Nanobody substitutions against a bacterial DNA alkylation repair protein

A tryptophan, flanked by methionine, threonine and valine side chains, marks the mostly helical site that this nanobody covers on a bacterial DNA alkylation repair protein. All structures and binding outcomes here are computed, not measured.

Target sequence: MQLEEVMQQLEKYGTEQNRKTFKNHGAKEPLFGVSFANLKLLKKKIKKNHDLANSLWETKNMDAMTLATMILDPKKLTSEQLNRWVQQVDYY

Starting nanobody: QVQLVESGGGVVQPGRSLRLSCAASGSISSLFLLGWYRQAPGKQRELVASIFDGDDYTNYADSVKGRFTISRDNSKNTMYLQMNSLKPEDTAVYYCYAFMWQISHGGSAHLAAYWGQGTQVTVSS

The two are predicted to dock like this:
């Protein structure tokens, strides 16, 4: 699957109810409000694809970034990339 | 919420070993990855090592490859960093961190990172 197709699927899976719940727990725009169960369905179709994971991360969409972490290839993840991704995520 | 508590830091001579521990508590069932960062005085925090949940694939900074080993004890929710052949340049505060999917009511998920308080490692003659 290519980036555009994945983004269309993410938007299709999103719901306003999930968007509200997600924002109430600190999530930031842009986001579609995709459940973890539906992210796992996309993970099963995509499997591992590190280039797509990079592209999804760069959209800055919260659902896309979560999916990126589910489909990345650990063997291809550099320490520099991981450091950059960790710095972009809120922590408590 | 997740709490991370480091231990095992100290002062040692060059060439010696230390083993750091990071105990994790709280809702860790959606864990993606655990790891160690370090920060030396006047420097930026740098990634040292990470281990992926599930497949236990590991990643290391070039400066520690072959000397440091990250591992987990599945029964204790504890991560370790075995630090061998320590050098003065390894002197830093070492932080454990967790990168995880936070699953909210309704099944929505988002990424979160959690950090420990840090433990000092000093390598000097």
């Amino acid at each position: 699957m290519q980036l555009e197709e994945v983004m269309q699927q993410l938007e299709k899976y999103g719901t306003e109810q999930n968007r509200k719940t997600f924002k109430n727990h600190g999530a930031k725009e842009p986001l579609f409000g995709v459940s973890f169960a539906n992210l796992k369905l996309l993970k099963k179709k995509i499997k591992k694809n590190h280039d797509l994971a990079n592209s999804l991360w760069e959209t800055k969409n919260m659902d896309a970034m979560t999916l990126a972490t589910m489909i990345l290839d650990p063997k291809k993840l550099t320490s520099e990339q991981l450091n950059r991704w960790v710095q972009q995520v809120d922590y408590y | 919420q997740v709490q991370l508590v480091e231990s095992g830091g100290g002062v040692v001579q060059p060439g010696r070993s230390l083993r750091l521990s990071c105990a994790a508590s709280g809702s860790i069932s959606s864990l993606f990855l655990l790891g160690w960062y370090r920060q030396a005085p006047g420097k930026q925090r740098e990634l040292v090592a990470s281990i992926f949940d599930g497949d236990d694939y590991t990643n290391y900074a070039d400066s520690v490859k072959g000397r440091f080993t990250i591992s987990r004890d599945n029964s204790k929710n504890t991560m370790y960093l075995q630090m061998n052949s320590l050098k003065p340049e390894d002197t830093a505060v070492y932080y454990c961190y967790a990168f995880m999917w936070q699953i909210s009511h309704g099944g929505s998920a988002h990424l979160a990172a959690y950090w420990g308080q840090g433990t000092q490692v000093t390598v000097s003659s």

Residues are numbered sequentially along each chain, with no antibody numbering scheme. Each design is compared with the template, the best sequence up to that point. Substitutions are always in the nanobody.

Design 1. F32L+W101Y+A112K is predicted to be beneficial and becomes the template. In CDR3, Tyr101 keeps the tryptophan's packing against target Phe36, Thr69 and Met70 and its hydrogen bond to Thr69, and also reaches Thr66. Leu32 in CDR1 stays on target Thr69 but gives up Leu72, while Lys112, like the alanine, only grazes Val89. The tyrosine may fit better, but its contribution is not isolated.

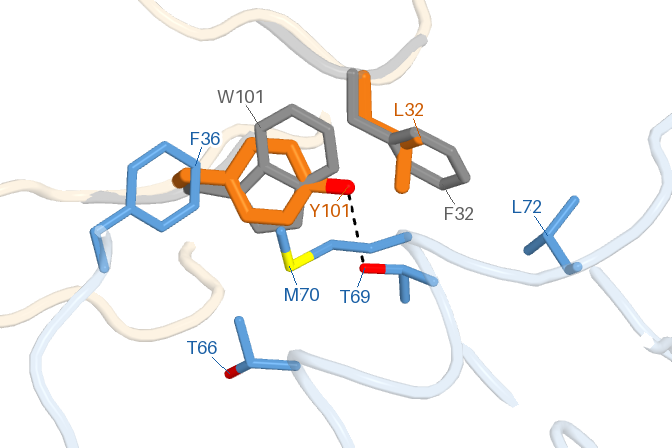
W101Y and F32L, with old side chains in gray, new ones in orange, and target Phe36, Thr66, Thr69, Met70 and Leu72 in blue. The close-ups each come from a single predicted structure, whose polar contacts are dashed; only those that persist from model to model count as bonds in the text.

Design 2. L111Y greatly reduces predicted binding. The CDR3 leucine lies against target Trp57, Thr66, Thr69 and Val89. Tyrosine gains Met65 but loses Thr69, which binder Phe99 now touches. A long, rigid ring with a polar tip probably suits this space less well than a compact aliphatic chain.

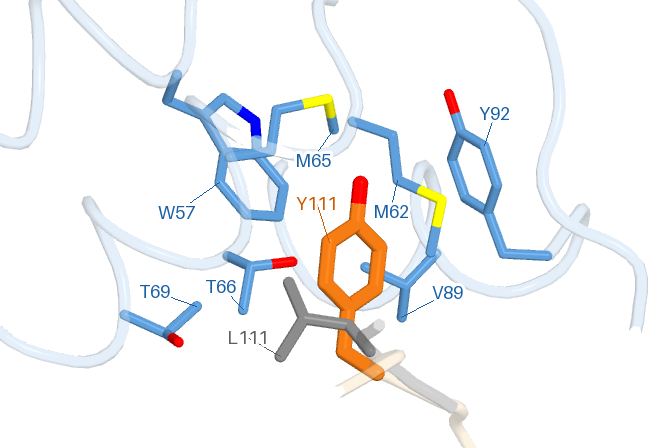
L111Y beside target Trp57, Met65, Thr66, Thr69 and Val89.

Design 3. F52Y+F99H comes out far behind in the prediction. Tyr52 in CDR2 holds target Pro74 and Leu77 but loses Leu72, and His99 in CDR3 shifts from Val89 to Val86. Binder Tyr37 also stops packing on target Asn83, and Leu111 on Thr66. Both substitutions add polarity against nonpolar surfaces, so either could be responsible.

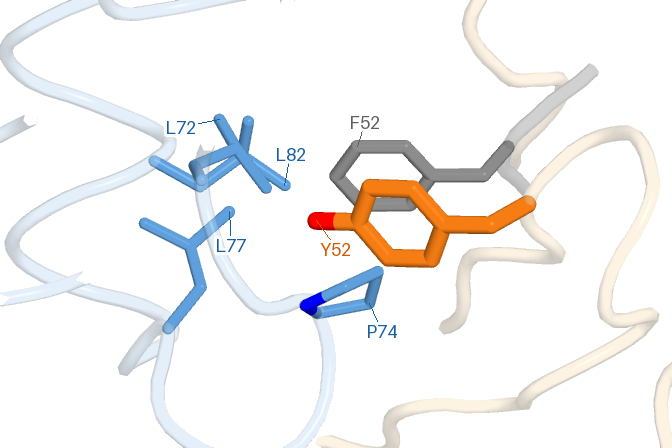
F52Y with target Leu72, Pro74, Leu77 and Leu82.

Design 4. L32H+F99Y is a much poorer predicted binder. His32 adds a hydrogen bond to the target backbone at Thr69, and Tyr99 bonds to the backbone at Trp85 and Val86. However, binder Tyr101 loses its packing on target Thr69, and Leu111 leaves Trp57. The new bonds apparently do not compensate for the disturbed packing.

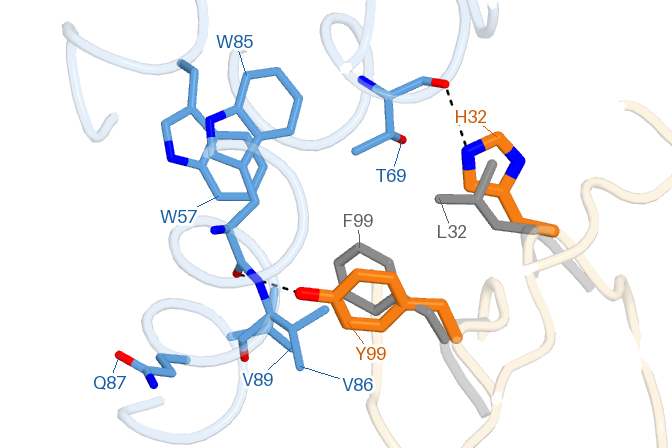
F99Y and L32H near target Trp57, Thr69, Trp85, Val86 and Val89.

Design 5. A113I is predicted to be strongly beneficial and is carried forward. The CDR3 alanine scarcely reaches target Val89 and Asp90, whereas isoleucine rests against both and against Val86. Binder Phe99 also gains target Leu82, and Asn59 gains packing and a hydrogen bond at Ser79. The branched side chain probably fills nonpolar space that alanine leaves empty.

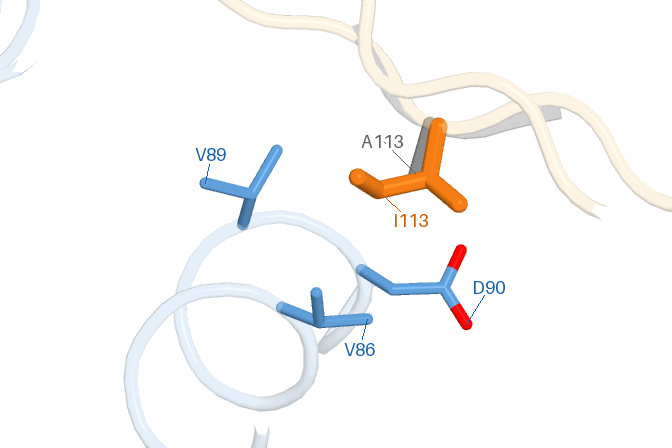
A113I against target Val86, Val89 and Asp90.

Design 6. With S108T+H110M, predicted binding is improved, giving a new template. Thr108 extends the serine's contact with target Phe22 to Asn18 and Thr21. His110 only brushes the target, but the flexible, nonpolar Met110 settles against Phe22, His25, Ala27 and Met62. This broader CDR3 packing plausibly outweighs the loss of binder Asn59's bond to the Ser79 backbone, though the credit cannot be divided between the substitutions.

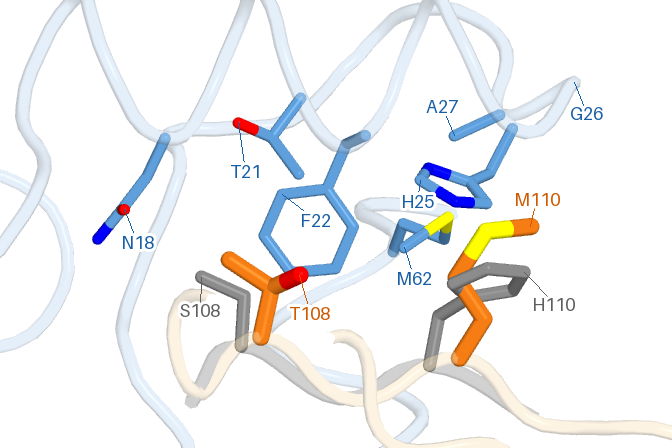
S108T and H110M among target Asn18, Thr21, Phe22, His25, Ala27 and Met62.

Design 7. F99V+L111Q is predicted to be strongly deleterious. Phe99 spans target Leu82, Val86 and Val89, while the shorter valine makes no lasting contact. Gln111 forms a hydrogen bond to target Trp85 but abandons Trp57, Met65 and Thr66. Binder Leu33 and Ile113 lose packing too, suggesting that the hydrophobic center of the interface loosens.

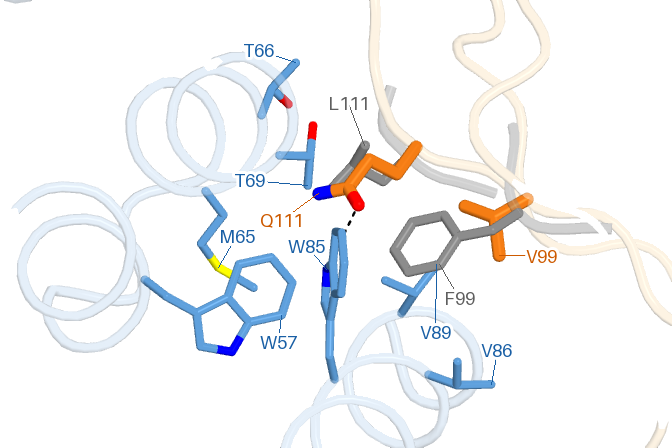
L111Q and F99V with target Trp57, Met65, Thr66, Thr69, Trp85, Val86 and Val89.

Design 8. Predicted binding falls sharply with L33A+Y57F+F99E. Ala33 in CDR1 no longer reaches target Leu82, and Glu99 hardly meets Val86 and Val89. Phe57 in CDR2 retains the tyrosine's contacts with target Pro74 and Lys75. Lost packing at positions 33 and 99, together with a charge beside nonpolar residues, is the likelier cause.

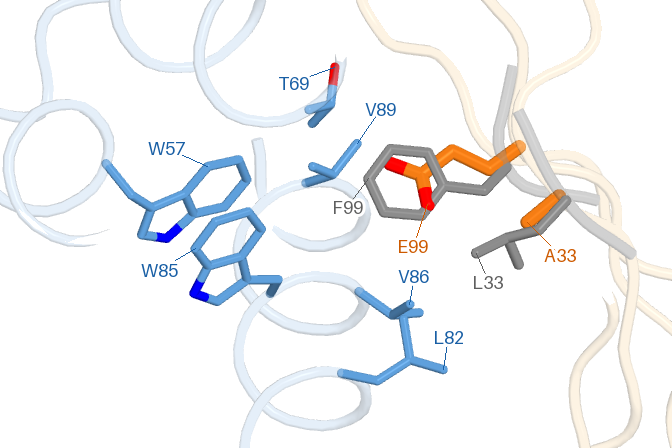
F99E and L33A near target Leu82, Trp85, Val86 and Val89.

Design 9. L111N comes out behind in the prediction. Asparagine forms hydrogen bonds to target Thr69 and the Met65 backbone, but of the leucine's packing partners it keeps only Val89. The penalty is smaller than for tyrosine, though measured against a different template, and again suggests that this site prefers a compact hydrophobic side chain.

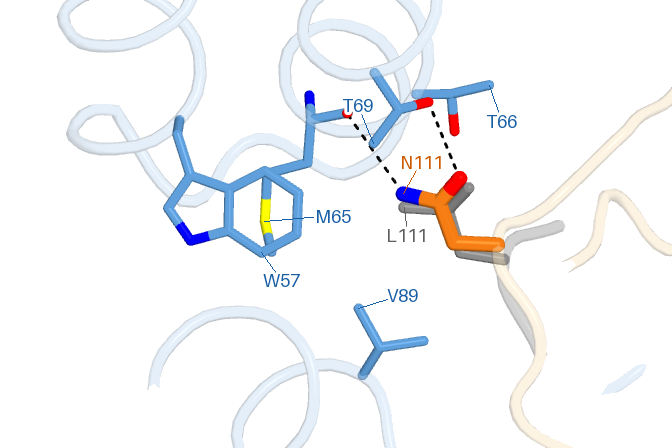
L111N with target Trp57, Met65, Thr66, Thr69 and Val89.

Design 10. F99Y+I113L is a far poorer predicted binder. Tyr99 retains only target Val89, and Leu113 only Val86. As in design 4, which also carries F99Y, binder Tyr101 loses packing on target Thr69 and Leu111 loses Trp57. The recurrence suggests that the added hydroxyl disturbs its neighbors, although the altered branching at position 113 may contribute.

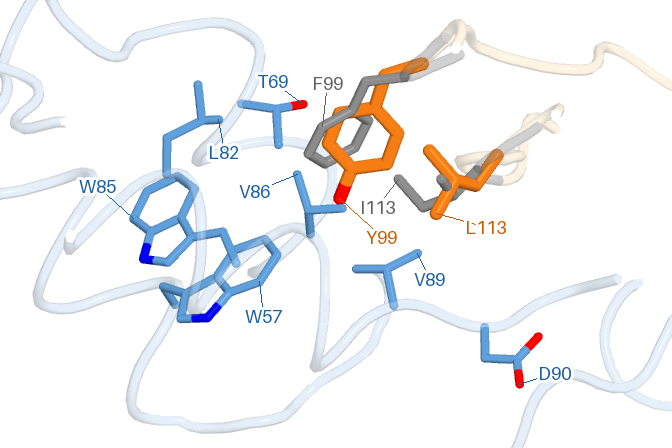
F99Y and I113L near target Trp57, Thr69, Leu82, Val86, Val89 and Asp90.

Design 11. Y97R is predicted to be highly deleterious. Arginine, at the base of CDR3, still touches target Val86 as the tyrosine does. The losses appear in the binder framework, where Tyr37 stops packing on target Asn83 and Val86, and Leu47 on Asn83. The aromatic ring may support these neighbors in a way that a flexible, charged chain cannot.

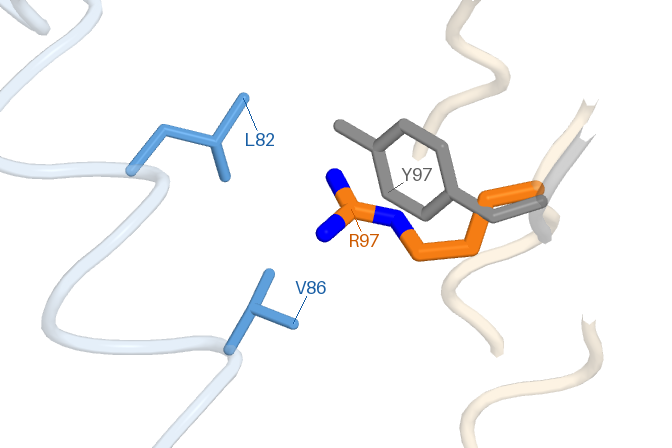
Y97R beside target Leu82 and Val86.

Design 12. Y101R leaves predicted binding essentially unchanged, and the template stays. Arginine gives up packing on target Phe36 and Thr69 but keeps Thr66, Met70 and the hydrogen bond to Thr69, adding another to that residue's backbone. Its long chain and hydrogen-bond donors seem able to stand in for the ring.

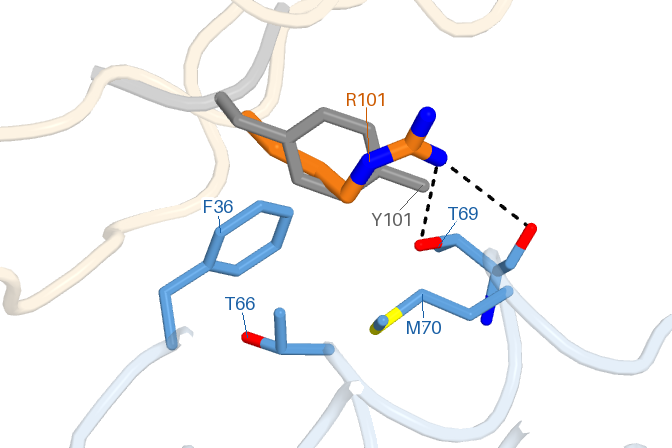
Y101R with target Phe36, Thr66, Thr69 and Met70.

Design 13. L31I+S104L+I113V is predicted to be neutral and is not retained. Position 31 has no stable target contact with either residue. Leu104 packs against target Thr21, Phe22 and His25, where serine makes little contact, but binder Thr108 loses Thr21. Val113 keeps target Val86 and Val89 without Asp90. The gains and losses may cancel.

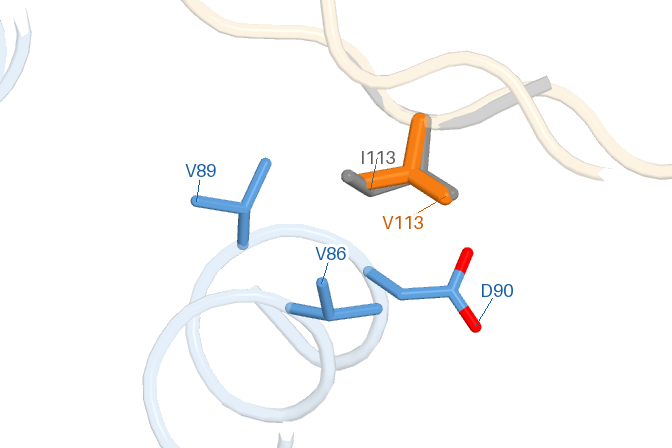
I113V against target Val86, Val89 and Asp90.

Design 14. L33Y+I113A comes out far behind in the prediction. Tyr33 keeps target Leu82 and adds Leu77, which binder Phe52 loses. Ala113 only skims target Val86 and Val89, and framework packing thins. Reversing the gain of design 5 probably explains much of the drop, though the bulkier Tyr33 may add to it.

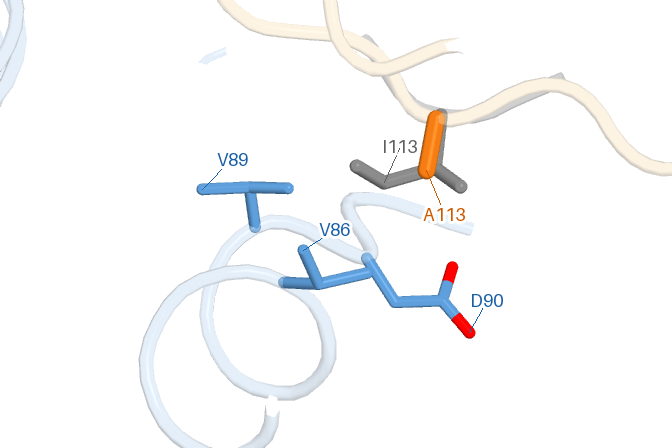
I113A beside target Val86, Val89 and Asp90.

Design 15. G106P+I113V makes no appreciable difference to predicted binding, so the template stands. Pro106 loses the glycine's marginal contact with target Asn18, while Val113 here reaches Val86, Val89 and Asp90, as isoleucine does. Together with design 13, this suggests that either beta-branched hydrophobic residue can serve.

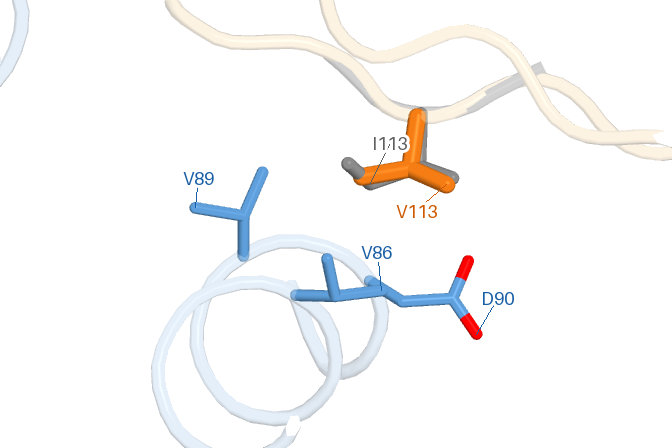
I113V with target Val86, Val89 and Asp90.

Design 16. N59L+G106S is neutral in the prediction and is not adopted. Leu59 in CDR2 trades the asparagine's hydrogen bond to the target Leu77 backbone for packing across Leu77, Thr78, Ser79 and Leu82, apparently an even exchange. Ser106 remains at the fringe, just reaching target Asn18 and Thr21.

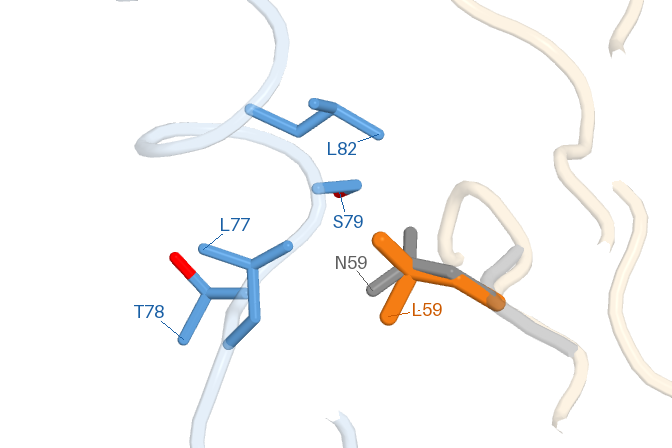
N59L along target Leu77, Thr78, Ser79 and Leu82.

The best sequence is design 6, which carries F32L+W101Y+S108T+H110M+A112K+A113I. It is a far better predicted binder than the starting nanobody, and its interface is modelled with confidence.

Final nanobody: QVQLVESGGGVVQPGRSLRLSCAASGSISSLLLLGWYRQAPGKQRELVASIFDGDDYTNYADSVKGRFTISRDNSKNTMYLQMNSLKPEDTAVYYCYAFMYQISHGGTAMLKIYWGQGTQVTVSS

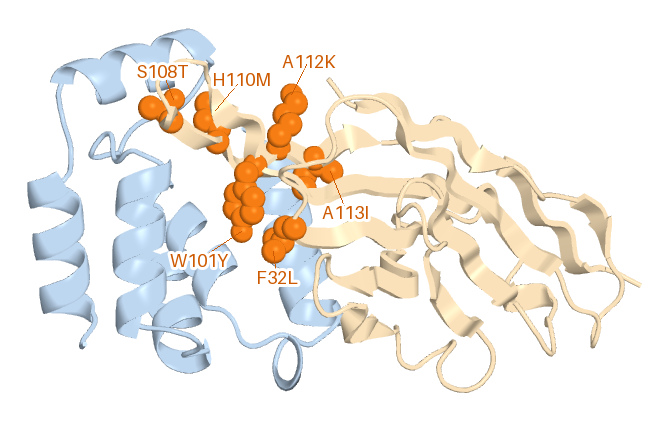
The final complex, with the target in pale blue, the nanobody in pale orange and side chains that differ from the start as orange spheres.

Against this target, the predictions favor close hydrophobic packing by CDR3. They favor leucine at binder position 111 against target Trp57 and Val89, isoleucine or valine at 113 over Val86 and Val89, and tyrosine at 97 beside the framework contacts. Phenylalanine appears preferred at 99, since every design replacing it falls far behind, although each also carries another substitution. Thr108 and Met110 are favored as a pair around target Phe22. Position 101 accepts tyrosine or arginine, both hydrogen bonding to target Thr69, and positions 59 and 106 appear tolerant. The predictions argue against bulky or polar residues at 111, arginine at 97, alanine at 113, and hydrogen bonds gained at the expense of central packing.